Side-chain edits in a minibinder against an Actinomycetes TROVE domain-containing protein

The binder covers the largely nonpolar face of one target helix, together with nearby loops rich in charged residues and the end of the chain. The target is a TROVE domain-containing protein from Actinomycetes, and the sequence here may be a single domain of it.

Target sequence: MRRSGSQFGLTDEQWAAAVGEVREVILDAAYDRRMTWYGEIASKVSAVRLDPHSSLMNYLLGAVFAGEHEAGRPALTSIVTHKHGDKEPGLGFYEMARDLGYRFEEPYVFWAKQVQDVFKLHGRPDRHI

The starting design is an 84-residue minibinder that meets this surface mainly with its helices 1 and 4.

Starting sequence: MKEEILAAVFILIALMEATEGGKYAKEREKKLKELQKLYKEAEKSEEGYESLKEFIKSVDYKSISESKSINKGFILLNKYIAKE

Structure prediction before any mutation:
């Protein structure tokens, strides 16, 4: 699946910049082995105007997920939570996973394994020198 | 099944760590500390793993959080433990 920003009036350059910025915000949270949320991402993306509860946000997150999948990396967007009180990912996460060919009986366990792998791959190493 | 149970405990710990305040905060923090301890022990030995499973079964999860995601985590864990 290949996503673009054309339906949102974005140039290919704006789209690529926004996808890259979304990815970097999530990677910064992964380095600290913490979850992030839509509001944090929206506040730190400058390439485009981005509302945390927008179709554009969902589209960007899907593009980030697809990019990690294509590269053989775990679902980086698994650490982006749906709401303050409930930290489970939104339905868009599970829908994108199924579109990319992931098979899972229990969404919660699939999600948990992705989060573990994201933190294992990207988390701060112990670098005492 | 052990891998699935440990993954679900891992994320449950992360969710409880991210949850602040509320009327259950003291009891939630108490259960969180024990869960963290037992998770580490489960990585070290089968005895630790059995202790983790017994602790999970003992938790009245409705008394520690109103969070749907935390409740779902405990419900799923009990289901998986019962199948094991």
């Amino acid at each position: 699946m290949r996503r673009s920003g054309s339906q949102f009036g974005l140039t290919d350059e704006q789209w690529a910049a926004a996808v890259g910025e979304v990815r970097e915000v999530i990677l910064d949270a992964a380095y600290d082995r913490r979850m992030t949320w839509y509001g944090e991402i929206a506040s730190k993306v400058s390439a485009v105007r981005l509302d945390p509860h927008s179709s554009l946000m969902n589209y960007l997150l899907g593009a980030v997920f697809a990019g990690e999948h294509e590269a053989g990396r775990p679902a980086l967007t698994s650490i982006v939570t749906h709401k303050h009180g409930d930290k489970e990912p939104g339905l868009g996460f599970y829908e994108m996973a199924r579109d990319l060919g992931y098979r899972f009986e229990e969404p919660y366990v699939f999600w948990a394994k992705q989060v573990q792998d994201v933190f294992k791959l990207h988390g701060r190493p112990d670098r005492h020198i | 099944m052990k891998e699935e149970i440990l993954a679900a405990v891992f994320i449950l710990i992360a969710l409880m760590e991210a949850t602040e305040g509320g009327k259950y905060a003291k009891e939630r923090e108490k259960k969180l500390k024990e869960l963290q301890k037992l998770y580490k022990e489960a990585e070290k030995s089968e005895e630790g793993y059995e202790s983790l499973k017994e602790f999970i079964k003992s938790v009245d999860y409705k008394s520690i959080s109103e969070s749907k995601s935390i409740n779902k985590g405990f419900i799923l864990l009990n289901k998986y433990i019962a199948k094991e």

However plausible they seem, all structures and binding effects described here are computed, not measured. Each variant makes one edit to the reference, meaning the best design so far, and is compared with it.

1. Q: Lys40, in binder helix 2, has no steady contact with the target. Is predicted binding preserved, improved, or reduced following p.Lys40Leu? A: Improved. Leu40 rests against target His128 and Ile129, and binder Phe10, Gln36 and Tyr39 also gain contact with Ile129. A nonpolar side chain here probably helps form a surface on which the end of the target chain can settle. The edit is carried forward into the reference.

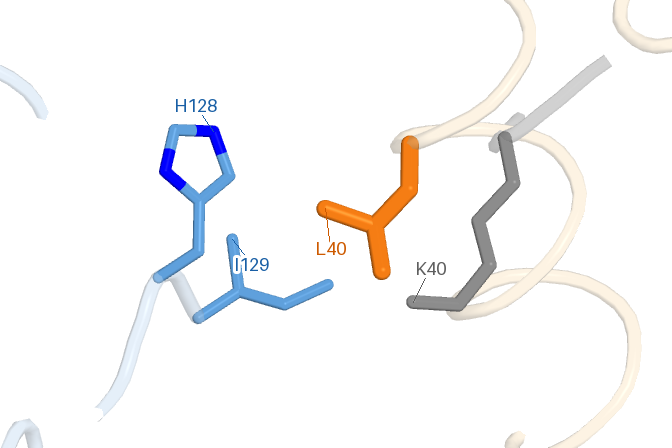
The p.Lys40Leu site, with the old side chain in gray, the new one in orange, and target His128 and Ile129 in blue. The close-ups each come from a single predicted structure, whose polar contacts are dashed; only those that persist from model to model count as bonds in the text.

2. Q: Tyr80, in binder helix 4, lies against target Val109. Weaker or stronger: the binder with p.Tyr80Asn? A: Much weaker, by prediction. Asn80 only grazes Val109, and the salt bridge from binder Glu4 to target Lys113 is among the contacts lost elsewhere. Asparagine seems too short and polar to cover the valine.

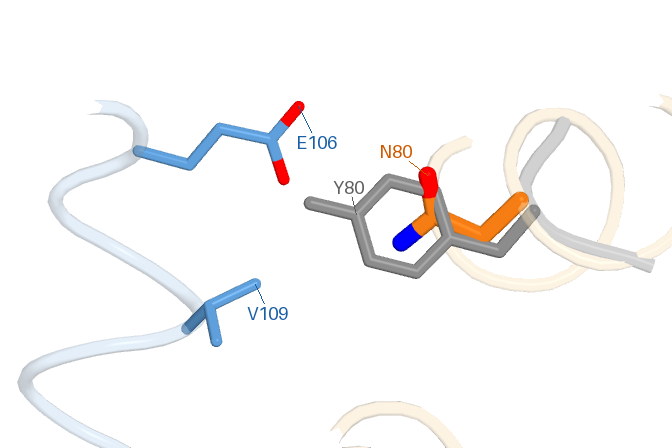
The p.Tyr80Asn site, with target Glu106 and Val109.

3. Q: Ser69, in binder helix 4, makes backbone hydrogen bonds to target Asp86 and Tyr108, and its side chain also bonds to Asp86. Does p.Ser69Tyr weaken the interaction? A: Yes, it greatly weakens the modelled interaction. Tyr69 touches target Glu88, Tyr108 and Trp111, but the hydrogen bonds are gone. The ring is probably too bulky for the close approach they require.

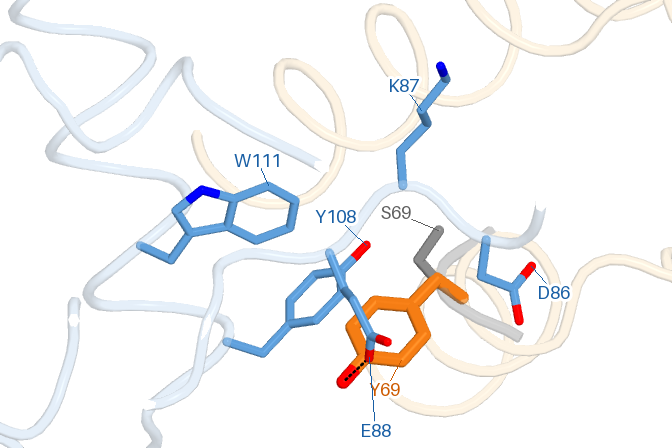
The p.Ser69Tyr edit beside target Asp86, Glu88, Tyr108 and Trp111.

4. Q: Gln36, in binder helix 2, touches target Ile129. Suppose p.Gln36Met were introduced. What would happen to binding? A: Little change is predicted. Met36 touches the same isoleucine, suggesting that a polar or a nonpolar side chain of this length will serve. The reference keeps Gln36.

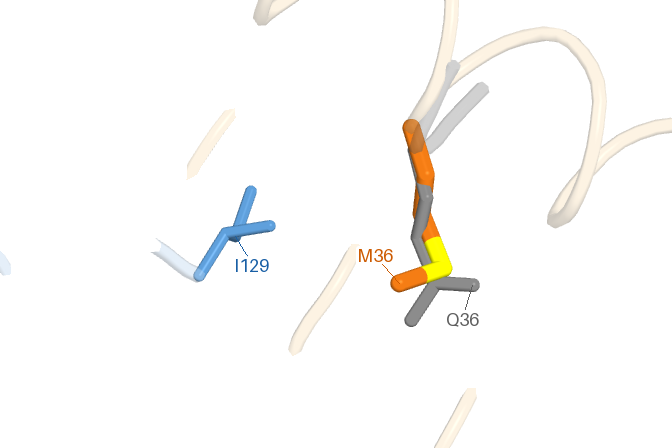
The p.Gln36Met site, with target Ile129.

5. Q: Gly73, in binder helix 4, just brushes target Tyr108. Tell me if p.Gly73Ala compromises binding. A: Yes, predicted binding is severely compromised. Ala73 presses on Tyr108, while binder Lys72 loses its contact with that ring, and binder Glu3 and Glu43 lose contacts farther away. Glycine likely leaves room for the tyrosine to lie close to the helix, where even a methyl group intrudes.

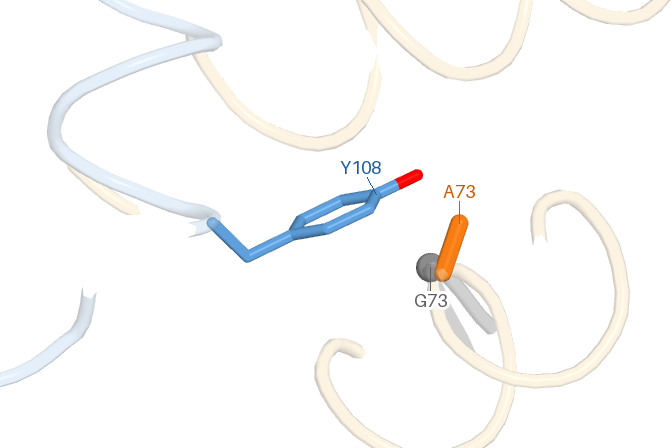
The p.Gly73Ala edit beside target Tyr108.

6. Q: Phe10, in binder helix 1, sits among target Val115, Gln116, Phe119 and Ile129. Does p.Phe10Glu raise, lower, or preserve binding? A: It lowers predicted binding sharply. The complex cannot be modelled with confidence, so no contacts can be assigned to Glu10. A likely cause is the cost of putting a charge, stripped of water, where an aromatic ring covers mostly nonpolar residues.

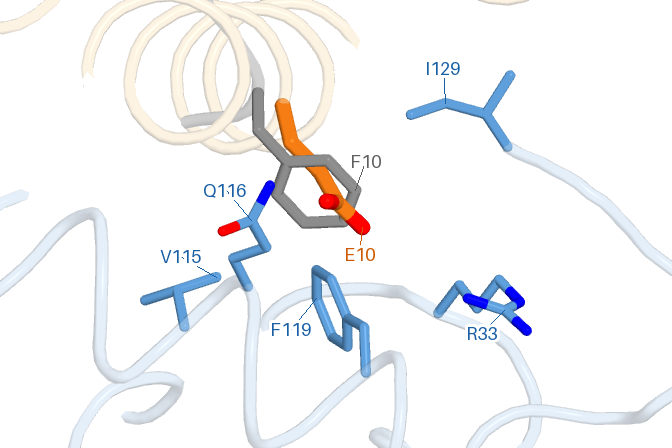
The p.Phe10Glu site, with target Val115, Gln116, Phe119 and Ile129.

7. Q: Binder Ser69 is hydrogen-bonded to target Asp86 and Tyr108. Is binding preserved, improved, or reduced following p.Ser69His? A: Greatly reduced, in the prediction. His69 touches Asp86 and hydrogen-bonds to it, but the backbone bonds disappear, as does the salt bridge from binder Glu4 to target Lys113. A polar ring apparently cannot make up for the way its bulk disturbs the backbone fit.

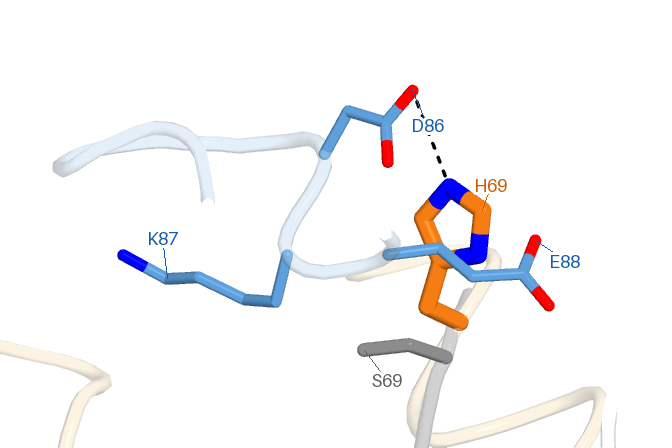
The p.Ser69His edit beside target Asp86, Lys87 and Glu88.

8. Q: Leu15, in binder helix 1, lies against target Lys87 and Trp111. Weaker or stronger: the binder with p.Leu15Val? A: Weaker, as modelled. Val15 keeps both partners, but binder Ala7 loses target Ala112 and Lys113, and binder Phe10 loses target Ile129. Valine is shorter and branches nearer the backbone, so it may shift how the helix sits.

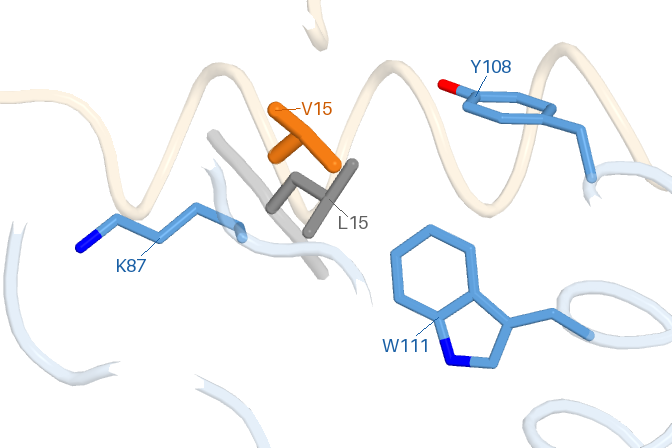
The p.Leu15Val site, with target Lys87, Tyr108 and Trp111.

9. Q: Binder Ser69 bonds to target Tyr108 and to Asp86, in a loop that also holds Lys87 and Glu88. Does p.Ser69Lys weaken the interaction? A: Yes, the predicted interaction is far weaker. No reliable arrangement of the complex emerges, leaving the new contacts unknown. Although lysine could in principle pair with the acidic residues, it is probably too long for this space.

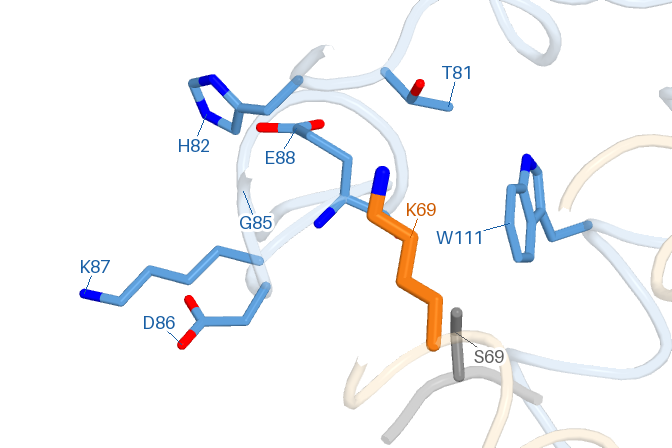
The p.Ser69Lys edit beside target Asp86, Lys87, Glu88 and Trp111.

10. Q: Binder Phe10 contacts target Val115, Gln116, Phe119 and Ile129. Suppose p.Phe10Tyr were introduced. What would happen to binding? A: Hardly any change is expected. Tyr10 gains a hydrogen bond to target Arg33 and keeps the old partners except Val115. The aromatic ring appears to do the main work, with no net gain from the hydroxyl. Phe10 stays.

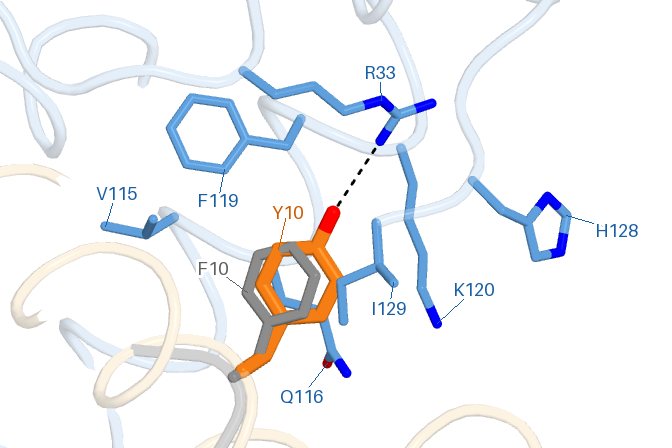
The p.Phe10Tyr site, with target Arg33, Val115, Gln116, Phe119 and Ile129.

11. Q: Ala8, in binder helix 1, scarcely reaches target Ala112. Tell me if p.Ala8Val compromises binding. A: It doesn't; it greatly strengthens predicted binding. Val8 makes only glancing contact with target Tyr108, Val109 and Ala112, while target Ile129 gains binder Ile13 as a partner and loses binder Gln36. Valine may fill a small nonpolar gap, though these light contacts do not explain so large a gain. The edit joins Leu40 in the reference.

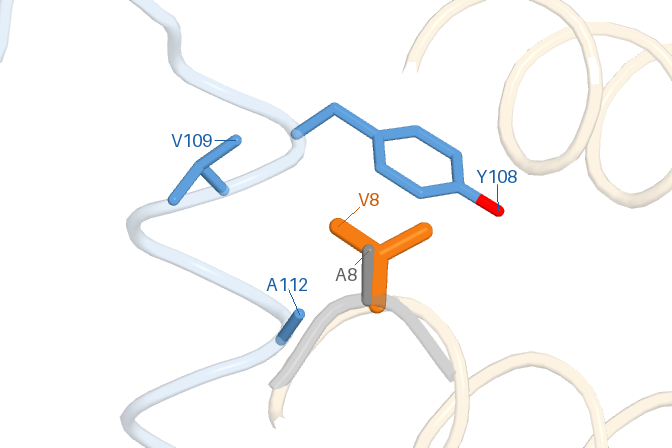
The p.Ala8Val edit beside target Tyr108, Val109 and Ala112.

12. Q: With Val8 in place, binder Phe10 still meets target Val115, Gln116, Phe119 and Ile129. Does p.Phe10Tyr now raise, lower, or preserve binding? A: It preserves computed binding. Tyr10 again trades the Val115 contact for a hydrogen bond to target Arg33, supporting the idea that either ring suits this patch. The reference is unchanged.

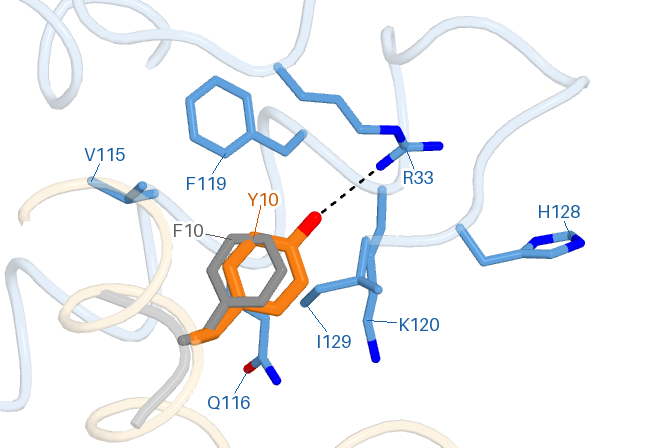
The p.Phe10Tyr edit beside target Arg33, Val115, Gln116, Phe119 and Ile129.

13. Q: Ala7, in binder helix 1, rests on target Ala112 and Lys113. Is predicted binding preserved, improved, or reduced following p.Ala7Thr? A: Preserved. Thr7 keeps both contacts and hydrogen-bonds to target Gln116, but binder Glu3 and Glu4 lose their packing against target Lys113 and Val109, respectively. The gain and losses may cancel, and the edit is not kept.

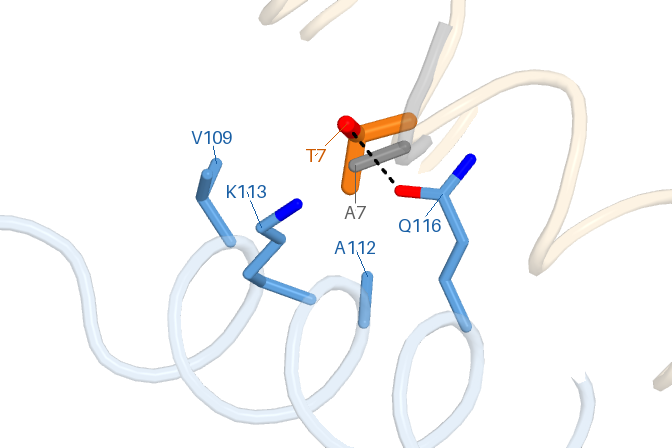
The p.Ala7Thr site, with target Val109, Ala112, Lys113 and Gln116.

14. Q: Ile13, in binder helix 1, touches target Ile129. Weaker or stronger: the binder with p.Ile13Asn? A: Neither, by prediction. Asn13 still reaches Ile129. Nonpolar character seems dispensable here, perhaps because binder Phe10 and Leu40 already cover that residue. Ile13 remains.

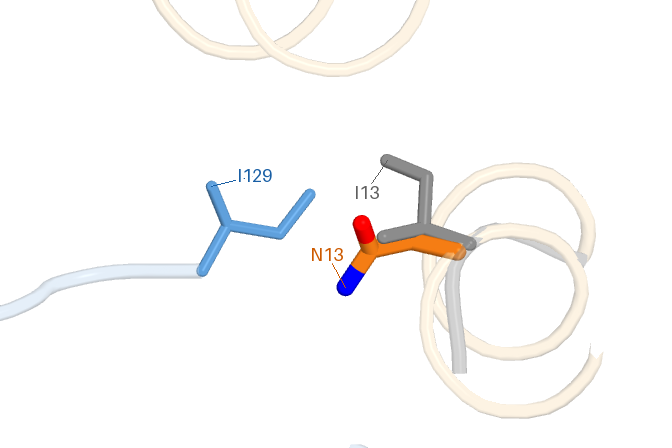
The p.Ile13Asn edit beside target Ile129.

15. Q: In the current reference, binder Ser69 makes a backbone hydrogen bond to target Tyr108. Does p.Ser69Asp weaken the interaction? A: No, the modelled interaction is essentially unaffected. Asp69 keeps that bond and adds one to the backbone of target Lys87, which may offset lying against the like charge of target Asp86. Set beside tyrosine, histidine and lysine, this suggests that compactness matters most here. The reference retains Ser69.

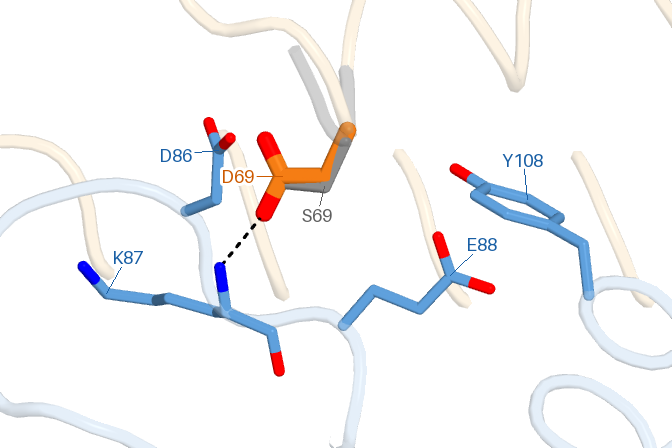
The p.Ser69Asp site, with target Asp86, Lys87, Glu88 and Tyr108.

16. Q: Ile11, in binder helix 1, is surrounded by target Met35, Tyr108, Trp111, Ala112 and Val115. Suppose p.Ile11Leu were introduced. What would happen to binding? A: It is predicted to improve. Leu11 keeps all these partners but Met35, which binder Ala18 now touches, and binder Ser69 gains contact with Trp111. Leucine is the same size but branches farther from the backbone, which may let the binder seat more snugly. The edit enters the reference.

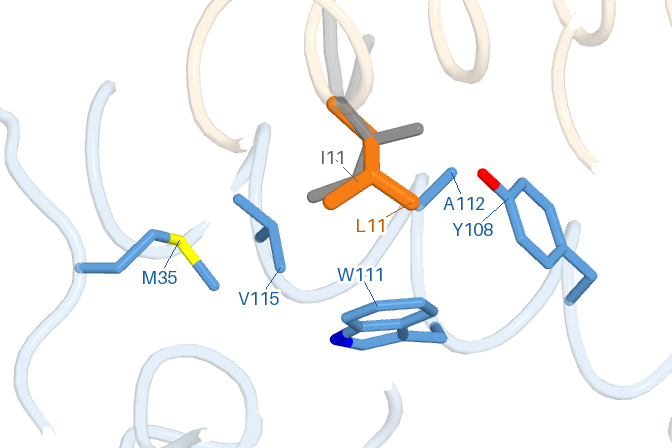
The p.Ile11Leu edit among target Met35, Tyr108, Trp111, Ala112 and Val115.

17. Q: Binder Tyr80 covers target Val109. Tell me if p.Tyr80Met compromises binding. A: No, predicted binding is intact. Met80 maintains the contact that asparagine all but loses, so the position seems to need reach and nonpolar surface, with or without a ring. With no clear gain, Tyr80 stays.

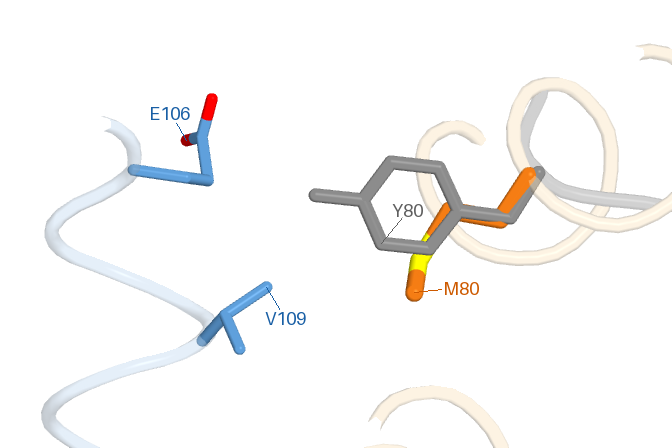
The p.Tyr80Met site, with target Glu106 and Val109.

18. Q: Leu40, in binder helix 2, lies against target His128 and Ile129. Does p.Leu40Pro raise, lower, or preserve binding? A: It preserves predicted binding, although proline often strains a helix. Pro40 keeps Ile129 but not His128, and binder Glu43 gains a salt bridge to target Lys120. Nonpolar contact with Ile129 may be what leucine and proline supply and lysine does not. The reference keeps Leu40.

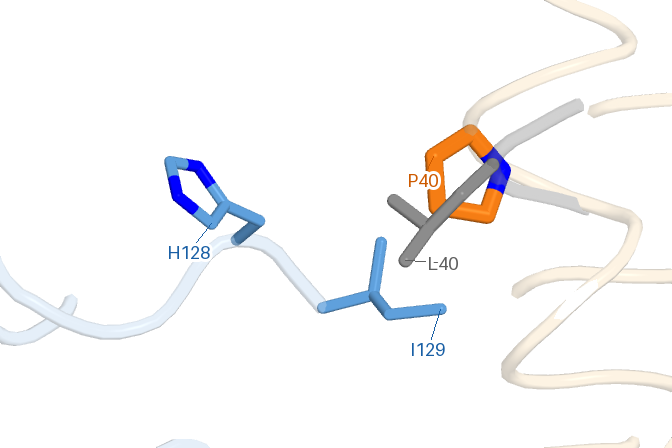
The p.Leu40Pro edit beside target His128 and Ile129.

The best design overall carries p.Ala8Val, p.Ile11Leu and p.Lys40Leu. It is predicted to bind far better than the start, and its interface is modelled with confidence.

Final sequence: MKEEILAVVFLLIALMEATEGGKYAKEREKKLKELQKLYLEAEKSEEGYESLKEFIKSVDYKSISESKSINKGFILLNKYIAKE

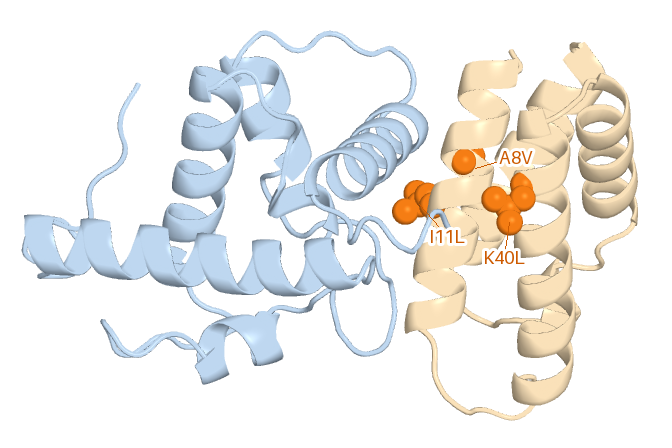
The final complex, with the target in pale blue, the binder in pale orange, and side chains that differ from the start as orange spheres.

Against this target, the predictions favor a closely fitted nonpolar face on binder helix 1. That means valine at position 8 beside target Tyr108, an aromatic ring at 10 against target Phe119 and Ile129, and leucines at 11 and 15 on target Trp111. Shape appears to matter as well as hydrophobicity, since leucine outperforms isoleucine at 11 and valine at 15.

On binder helix 4, they favor a compact residue at 69, serine or aspartate, that keeps the backbone bond to target Tyr108, along with glycine at 73 and tyrosine or methionine at 80 to cover target Val109. On helix 2, they favor a nonpolar residue at 40 against target Ile129. Binder positions 7, 13 and 36 each tolerate the one alternative tried, without benefit. The changes to avoid, by these predictions, are large side chains at 69, even a methyl group at 73, a negative charge at 10, a shorter branched side chain at 15 and a short polar one at 80.